The binder covers a surface made of a helix and neighboring strands, where exposed hydrophobic side chains lie between charged ones. This surface belongs to an ArnR1-like winged helix-turn-helix domain-containing protein from Bacillota.

Target sequence: MLLPSRMAVLNQMYDEKTVNVDSVMDALRADYGNEKQFNSKMYLDHLLALEANGLVEMSSYNLDEKDNLVMHYAITEDGRHTVDKYVDQKYRRN

The starting minibinder, 68 residues long: EKSLSFSFSDMSKSQFEFVKKGFEEFKKLDAVDRIIFIQKLIKKPDSKKDKEIIFLAFRSLFKKLLLQ

In silico complex, binder last:
């Protein structure tokens, strides 16, 4: 059974792995790639919503070769605790 | 990857006025559209330093709006 996509994004970052929109989508493509909402705009929204809730933070940025902004996010301690609660709770009910 | 430290005192007067005028439209946007707005704006300056100053200024403002 799949996690909700926003929680899957948070879970992907658990082990201090930084992500950007493209890298997290690459990591989740096998399981989520056929969903209507599997696009860059929706996954940017996921990261921004997680940041607004204090579960991730932008840790760095760069400009790519075309001067496009790339923002890199890392999970916070609150984000890790949220994953721990959600996964443990779901695991117990199965 | 770049340092996230930033002070508005690092901005020129013209950069400050540019950001100030853009902020009125910026604050009306949802979170995704704010990022798109910044991405369009950083195309205008010629130097990477100026692009980064504009980004960091709007990011500082964006973080302030998230706390509201």
């Amino acid at each position: 059974m799949l996690l909700p996509s926003r929680m899957a994004v948070l879970n992907q970052m658990y082990d201090e792995k930084t992500v950007n929109v493209d890298s997290v989508m690459d990591a989740l493509r096998a399981d989520y790639g056929n969903e209507k909402q599997f696009n860059s705009k929706m996954y940017l929204d996921h990261l921004l919503a997680l940041e607004a809730n204090g579960l991730v933070e932008m840790s760095s940025y760069n400009l790519d070769e075309k001067d496009n902004l790339v923002m890199h996010y890392a999970i916070t301690e609150d984000g890790r605790h949220t994953v721990d609660k959600y996964v443990d709770q779901k695991y117990r009910r199965n | 990857e770049k340092s996230l430290s930033f002070s508005f005192s690092d901005m020129s007067k013209s950069q400050f006025e540019f950001v100030k005028k853009g902020f009125e439209e910026f604050k009306k946007l949802d979170a995704v559209d704010r990022i798109i707005f910044i991405q369009k704006l950083i195309k205008k300056p010629d130097s990477k330093k100026d692009k980064e100053i504009i980004f960091l200024a709007f990011r500082s403002l964006f973080k302030k709006l998230l706390l509201q």

The binder's second and third helices lie across Leu44 and Leu48 on the target's helix, and across Met58, Tyr61, Leu69 and Met71 on its strands. Each candidate is made from, and compared with, the best design so far, called the parent. All structures and effects described here come from computation rather than experiment.

## Candidate 1: A31M

A31M is predicted to be advantageous. In the binder's second helix, Ala31 touches only the target's Leu48, while the longer methionine reaches Ala49 too, probably burying more nonpolar surface. Elsewhere, binder Lys63 gains a salt bridge to target Glu51. This candidate becomes the parent.

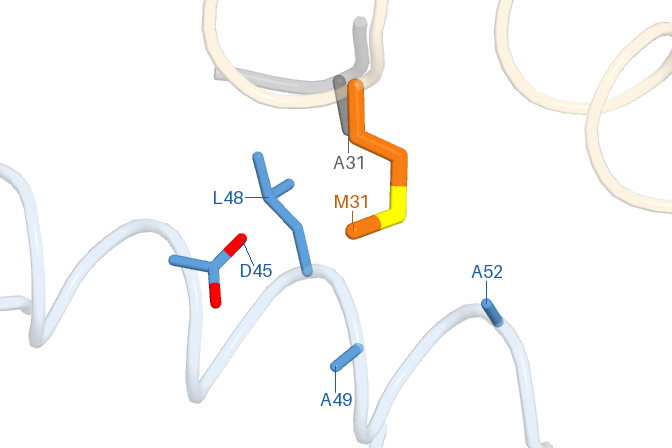
A31M, with the old side chain in gray, the new one in orange, and target residues Asp45, Leu48, Ala49 and Ala52 in blue. Only one of the repeated predictions is pictured each time, with dashes for its possible hydrogen bonds; the text follows the consensus of the predictions, so the two can differ.

## Candidate 2: K43N

K43N scores below the parent and is dropped. Lys43, in the second helix, hydrogen-bonds to the target's Asn68, whereas asparagine seems too short and only grazes neighboring Asp67. New hydrogen bonds from binder Lys2 and Gln39 to the target backbone do not make up the difference.

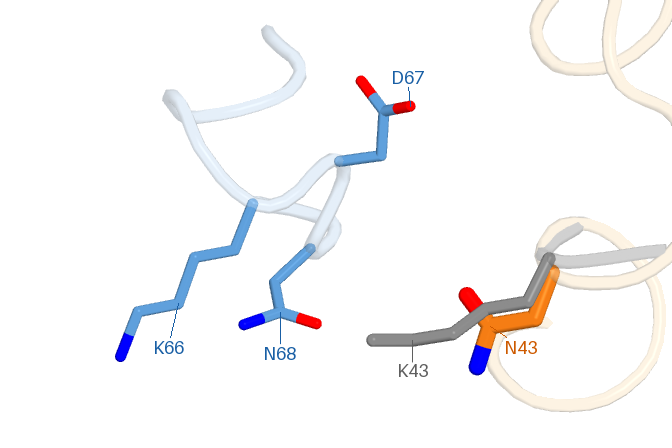
K43N beside target residues Lys66, Asp67 and Asn68.

## Candidate 3: F62M

F62M is predicted to be tolerated, without any gain. Phe62 in the third helix rests against target Leu48, which methionine hardly reaches, and the salt bridge from binder Lys63 to target Glu51 also disappears. Neither contact seems decisive, and the parent keeps Phe62.

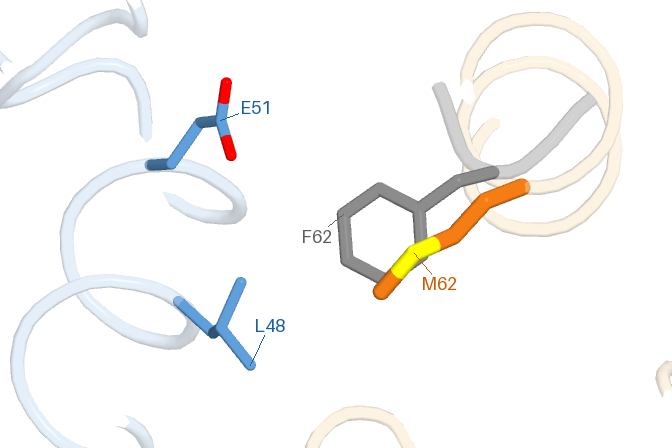
F62M near the target's Leu48 and Glu51.

## Candidate 4: I42R

I42R is predicted to be severely damaging. Ile42, in the second helix, sits against target Leu69. The arginine variant cannot be placed reliably on the target, so its contacts are unknown, but a long, charged side chain plausibly fits poorly against this hydrophobic spot. Ile42 stays.

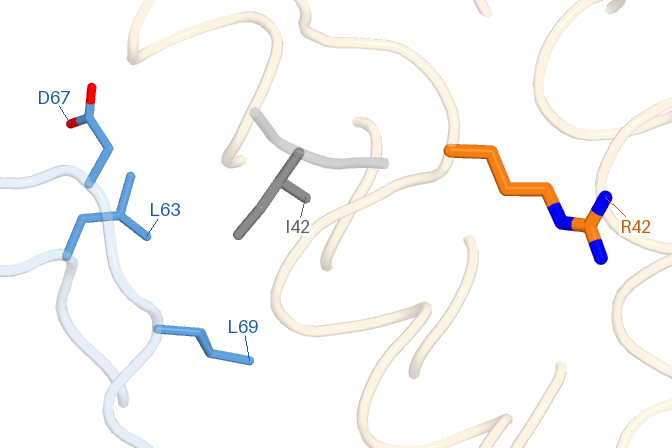
I42R laid onto the parent's pose, with target residues Leu63, Asp67 and Leu69.

## Candidate 5: E52L

With E52L, the design scores far below the parent. Leucine at this third-helix position keeps glutamate's contact with target Tyr61 and adds Leu63, which binder Lys48 now touches as well. However, binder Lys51 loses its salt bridge to target Asp67. That loss may outweigh the extra hydrophobic contact, and the change is discarded.

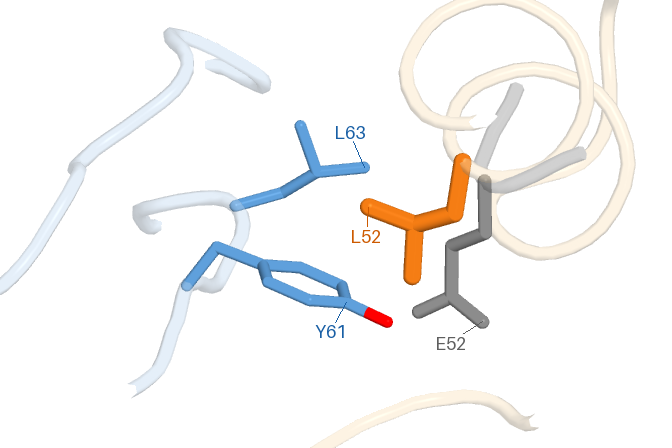
E52L next to Tyr61 and Leu63 of the target.

## Candidate 6: Q39V

Q39V is predicted to destabilize the complex strongly and is not kept. Both side chains contact target Leu69, so the contacts do not explain the drop. Valine is shorter and branches close to the backbone, which may suit the binder's second helix poorly.

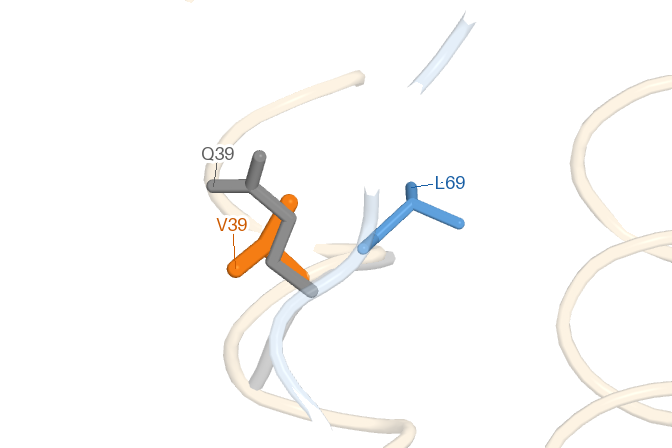
Q39V alongside target Leu69.

## Candidate 7: M31G + F55K

Together, M31G + F55K are predicted to be highly damaging. In the parent, Met31 covers target Leu48 and Ala49, while Phe55 in the third helix nestles among target Met58, Tyr61, Leu69 and Met71. No dependable binding arrangement emerges for the variant.

Glycine removes a side chain and tends to weaken helices, and lysine would bring a charge into a hydrophobic cluster. Either could be responsible, and neither is carried forward.

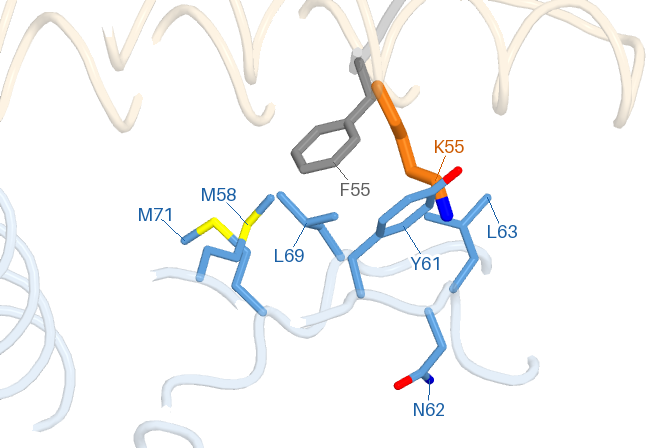
F55K laid onto the parent's pose, among target residues including Met58, Tyr61, Leu69 and Met71.

## Candidate 8: I36Y + K63M

I36Y + K63M scores above the parent. Ile36, in the second helix, has no consistent contact with the target, but tyrosine reaches its Lys41 and Leu44. In the third helix, Met63 lies against target Glu51 in place of lysine's salt bridge.

An aromatic ring can cover both a leucine and the hydrocarbon stem of a lysine, which may explain the gain, though this candidate cannot separate the two changes. Both enter the new parent.

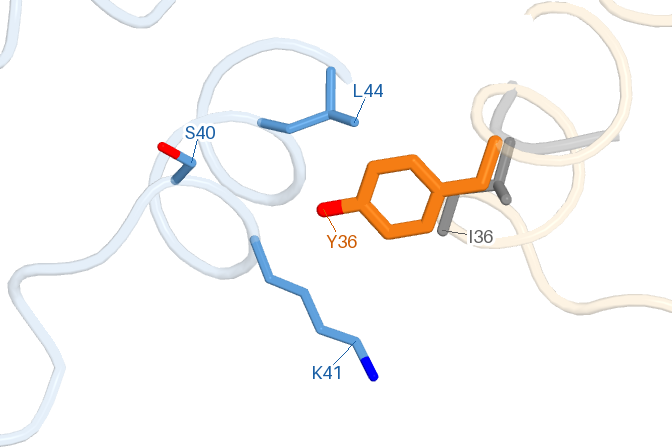
I36Y with the target's Ser40, Lys41 and Leu44.

## Candidate 9: S3P

S3P scores about level with the parent. Serine and proline alike only brush target Tyr61 from the binder's N-terminal loop, so there appears to be little interaction to gain or lose. Ser3 is retained.

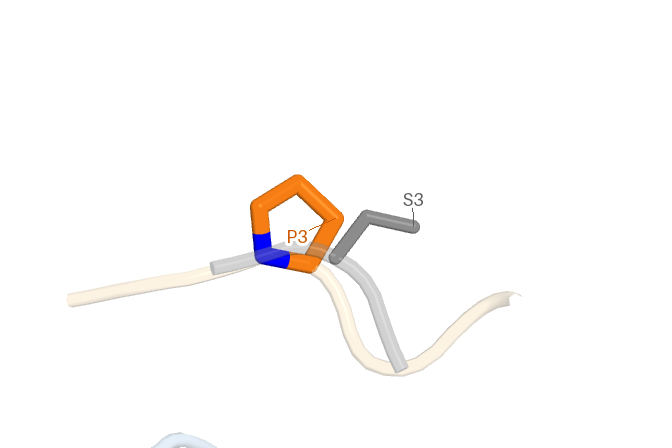
S3P, with no target residue close enough to be drawn.

## Candidate 10: L66E

L66E is predicted to destabilize the complex. Near the end of the third helix, Leu66 leans on target Glu51 and Ala52. Glutamate keeps only a faint contact with Ala52, and binder Ile42 loses its contact with target Leu69. A negative charge is probably unwelcome beside Glu51 and a poor replacement for nonpolar packing, so the leucine remains.

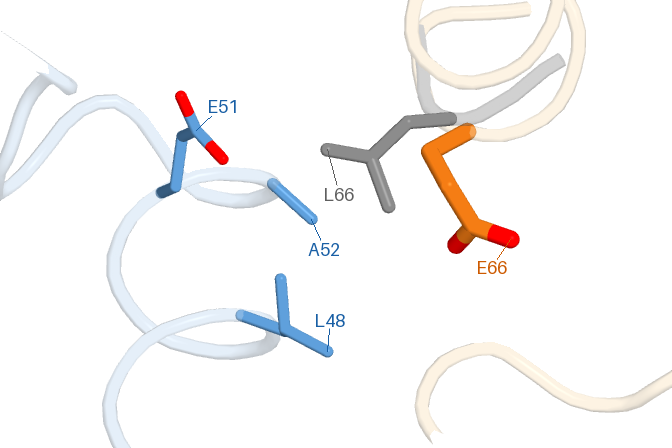
L66E near target residues Leu48, Glu51 and Ala52.

## Candidate 11: K2P

The change K2P is predicted to be tolerated. Lys2 in the N-terminal loop lies against target Tyr61, while proline just skims that residue and Ser60. The lysine contact seems to contribute little, but with nothing gained, the parent stands.

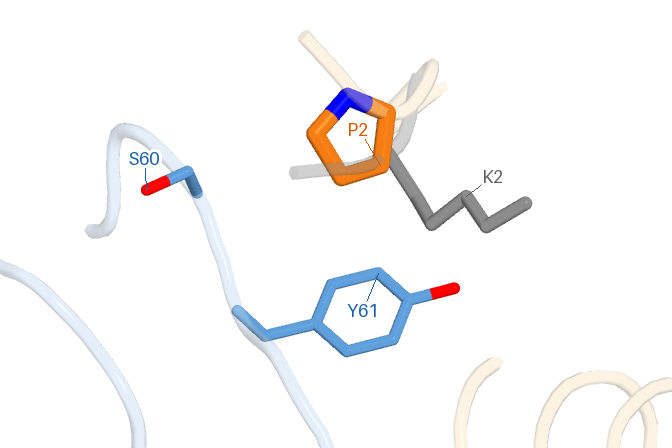
K2P beside the target's Ser60 and Tyr61.

## Candidate 12: M31S + Y36N

M31S + Y36N scores far below the parent and is set aside. Ser31 still meets target Leu48 but gives up Ala49, and Asn36 loses tyrosine's contacts with target Lys41 and Leu44. Binder Ile42 also stops contacting target Leu69. Smaller polar side chains apparently leave the target helix poorly covered, although the share due to each change is unknown.

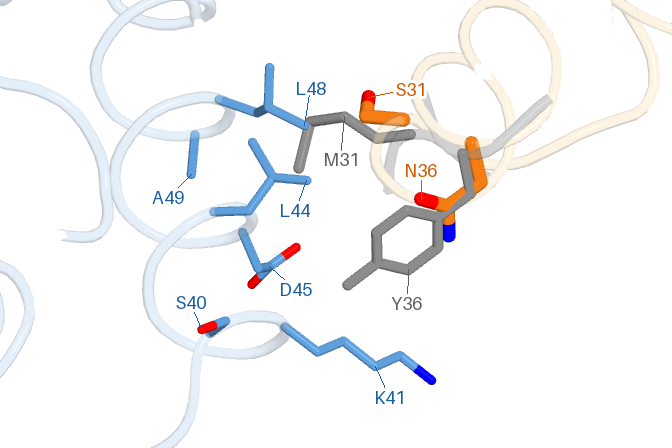
M31S + Y36N facing target residues including Lys41, Leu44, Leu48 and Ala49.

## Candidate 13: M11L + M63K

The pair M11L + M63K is predicted to be neutral and is not adopted. Binder position 11, in a loop, makes no lasting target contact with either side chain. Lys63 restores the salt bridge to target Glu51, while binder Ile42 loses its contact with target Leu69.

Unless the two changes cancel out, lysine and methionine serve about equally at position 63. That points to Tyr36 as the likelier source of the gain in candidate 8.

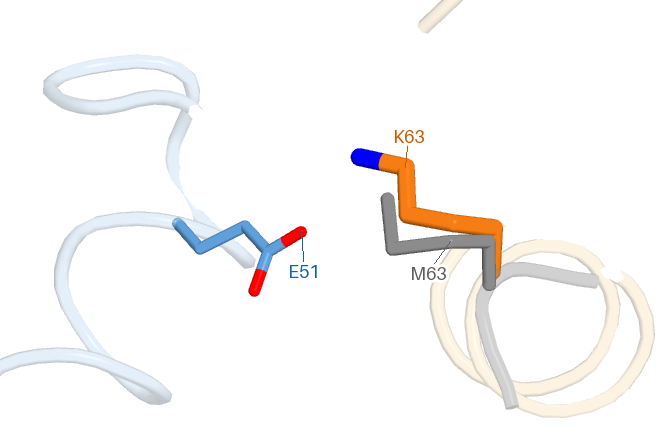
M63K next to target Glu51.

## Candidate 14: E1Q

E1Q scores much the same as the parent. Neither glutamate nor glutamine at the binder's N-terminus holds a stable contact with the target in this comparison, which may be why removing the charge matters so little. Glu1 stays.

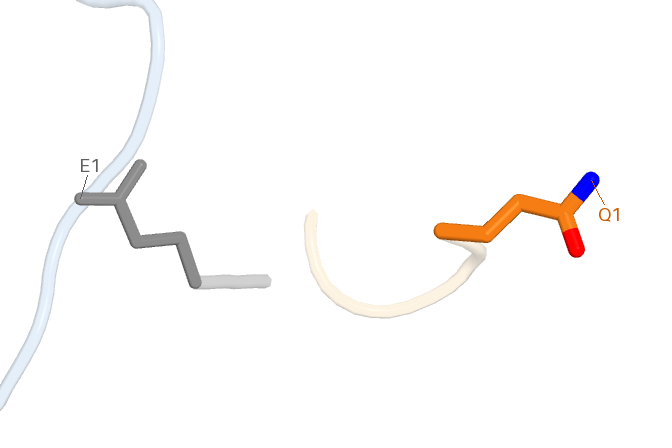
E1Q, with the parent laid onto the new pose and no target residue near enough to be drawn.

## Candidate 15: Q39M

Q39M is predicted to be tolerated, leaving the parent in place. Methionine contacts target Leu69 just as glutamine does. Set beside the large loss with valine, this suggests that binder position 39 needs a longer side chain without branching near the backbone, and that polarity matters less.

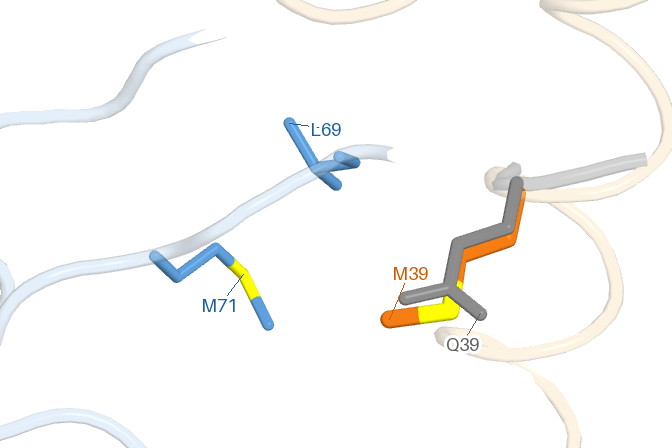
Q39M with Leu69 and Met71 of the target.

## Candidate 16: K43N + M63K

K43N + M63K is predicted to be damaging, and neither change is kept. In this parent, Lys43 hydrogen-bonds to the target's Asn68 and Lys66 backbone, whereas asparagine merely brushes Asp67. Binder Tyr36 also loses its contact with target Lys41.

Lys63 regains its salt bridge to target Glu51, and binder Gln39 bonds to the backbone of target Asp67, but these do not compensate. Since K43N alone also scores below its parent, it is the probable cause.

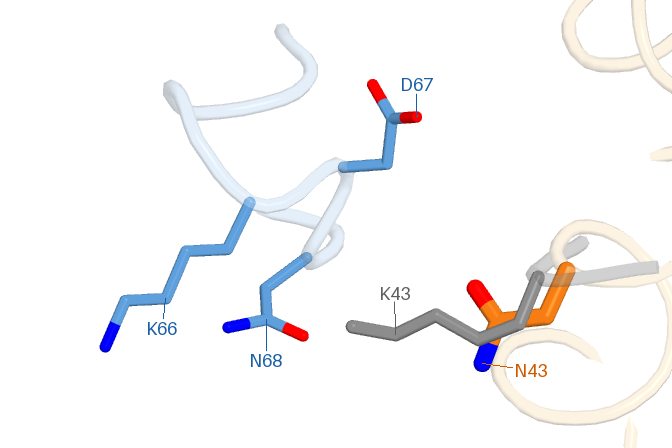
K43N facing the target's Lys66, Asp67 and Asn68.

## Candidate 17: M11L + M31R

M11L + M31R is predicted to stabilize the complex, and both changes are kept. Like methionine, Arg31 covers target Leu48 and Ala49, and it adds a salt bridge to target Asp45, despite approaching the positively charged Arg6 of the target.

Arginine's hydrocarbon stem can preserve packing while its tip pairs with an acid. That is the likely benefit, since binder position 11 has no consistent target contact before or after, though neither change is tested alone.

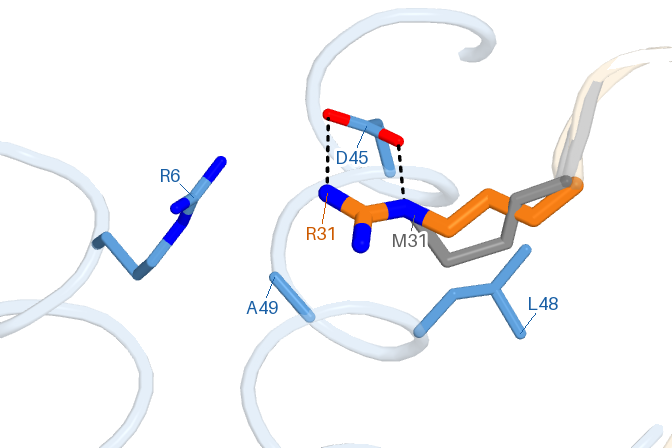
M31R among target residues Arg6, Asp45, Leu48 and Ala49.

## The resulting design

Candidate 17 is the best design overall and scores far above the start, from which it differs by M11L + A31R + I36Y + K63M.

Final sequence: EKSLSFSFSDLSKSQFEFVKKGFEEFKKLDRVDRIYFIQKLIKKPDSKKDKEIIFLAFRSLFMKLLLQ

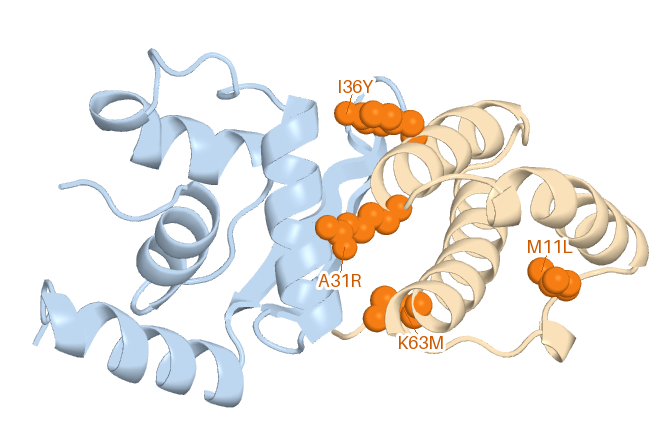
The whole final complex, with the target in pale blue, the binder in pale orange and the side chains that differ from the start as orange spheres.

## What this target wants

Along the target helix, the predictions favor large binder side chains that cover nonpolar surface. Position 31 suits a long residue reaching target Leu48 and Ala49, with arginine also pairing with Asp45. Tyrosine at position 36 extends the coverage of target Lys41 and Leu44 provided by binder Val32 and Ile35. At position 66, leucine is preferred to glutamate.

Over the target strands, the favored designs keep hydrophobic Ile42 and Phe55, with glutamine or methionine at position 39. They also keep the charged residues nearby: Lys43 for hydrogen bonds around target Asn68, Lys51 for target Asp67, and Glu52 beside target Tyr61. Binder Arg59 pairs with target Glu51, though its importance is untested. Binder positions 1 to 3, 11, 62 and 63 appear more forgiving.

The predictions argue against positive charge at position 42 and probably 55, valine at 39, a shortened side chain at 43, and small polar residues at 31 and 36 together. They also disfavor leucine at 52, where added hydrophobic contact comes with the loss of a neighboring salt bridge.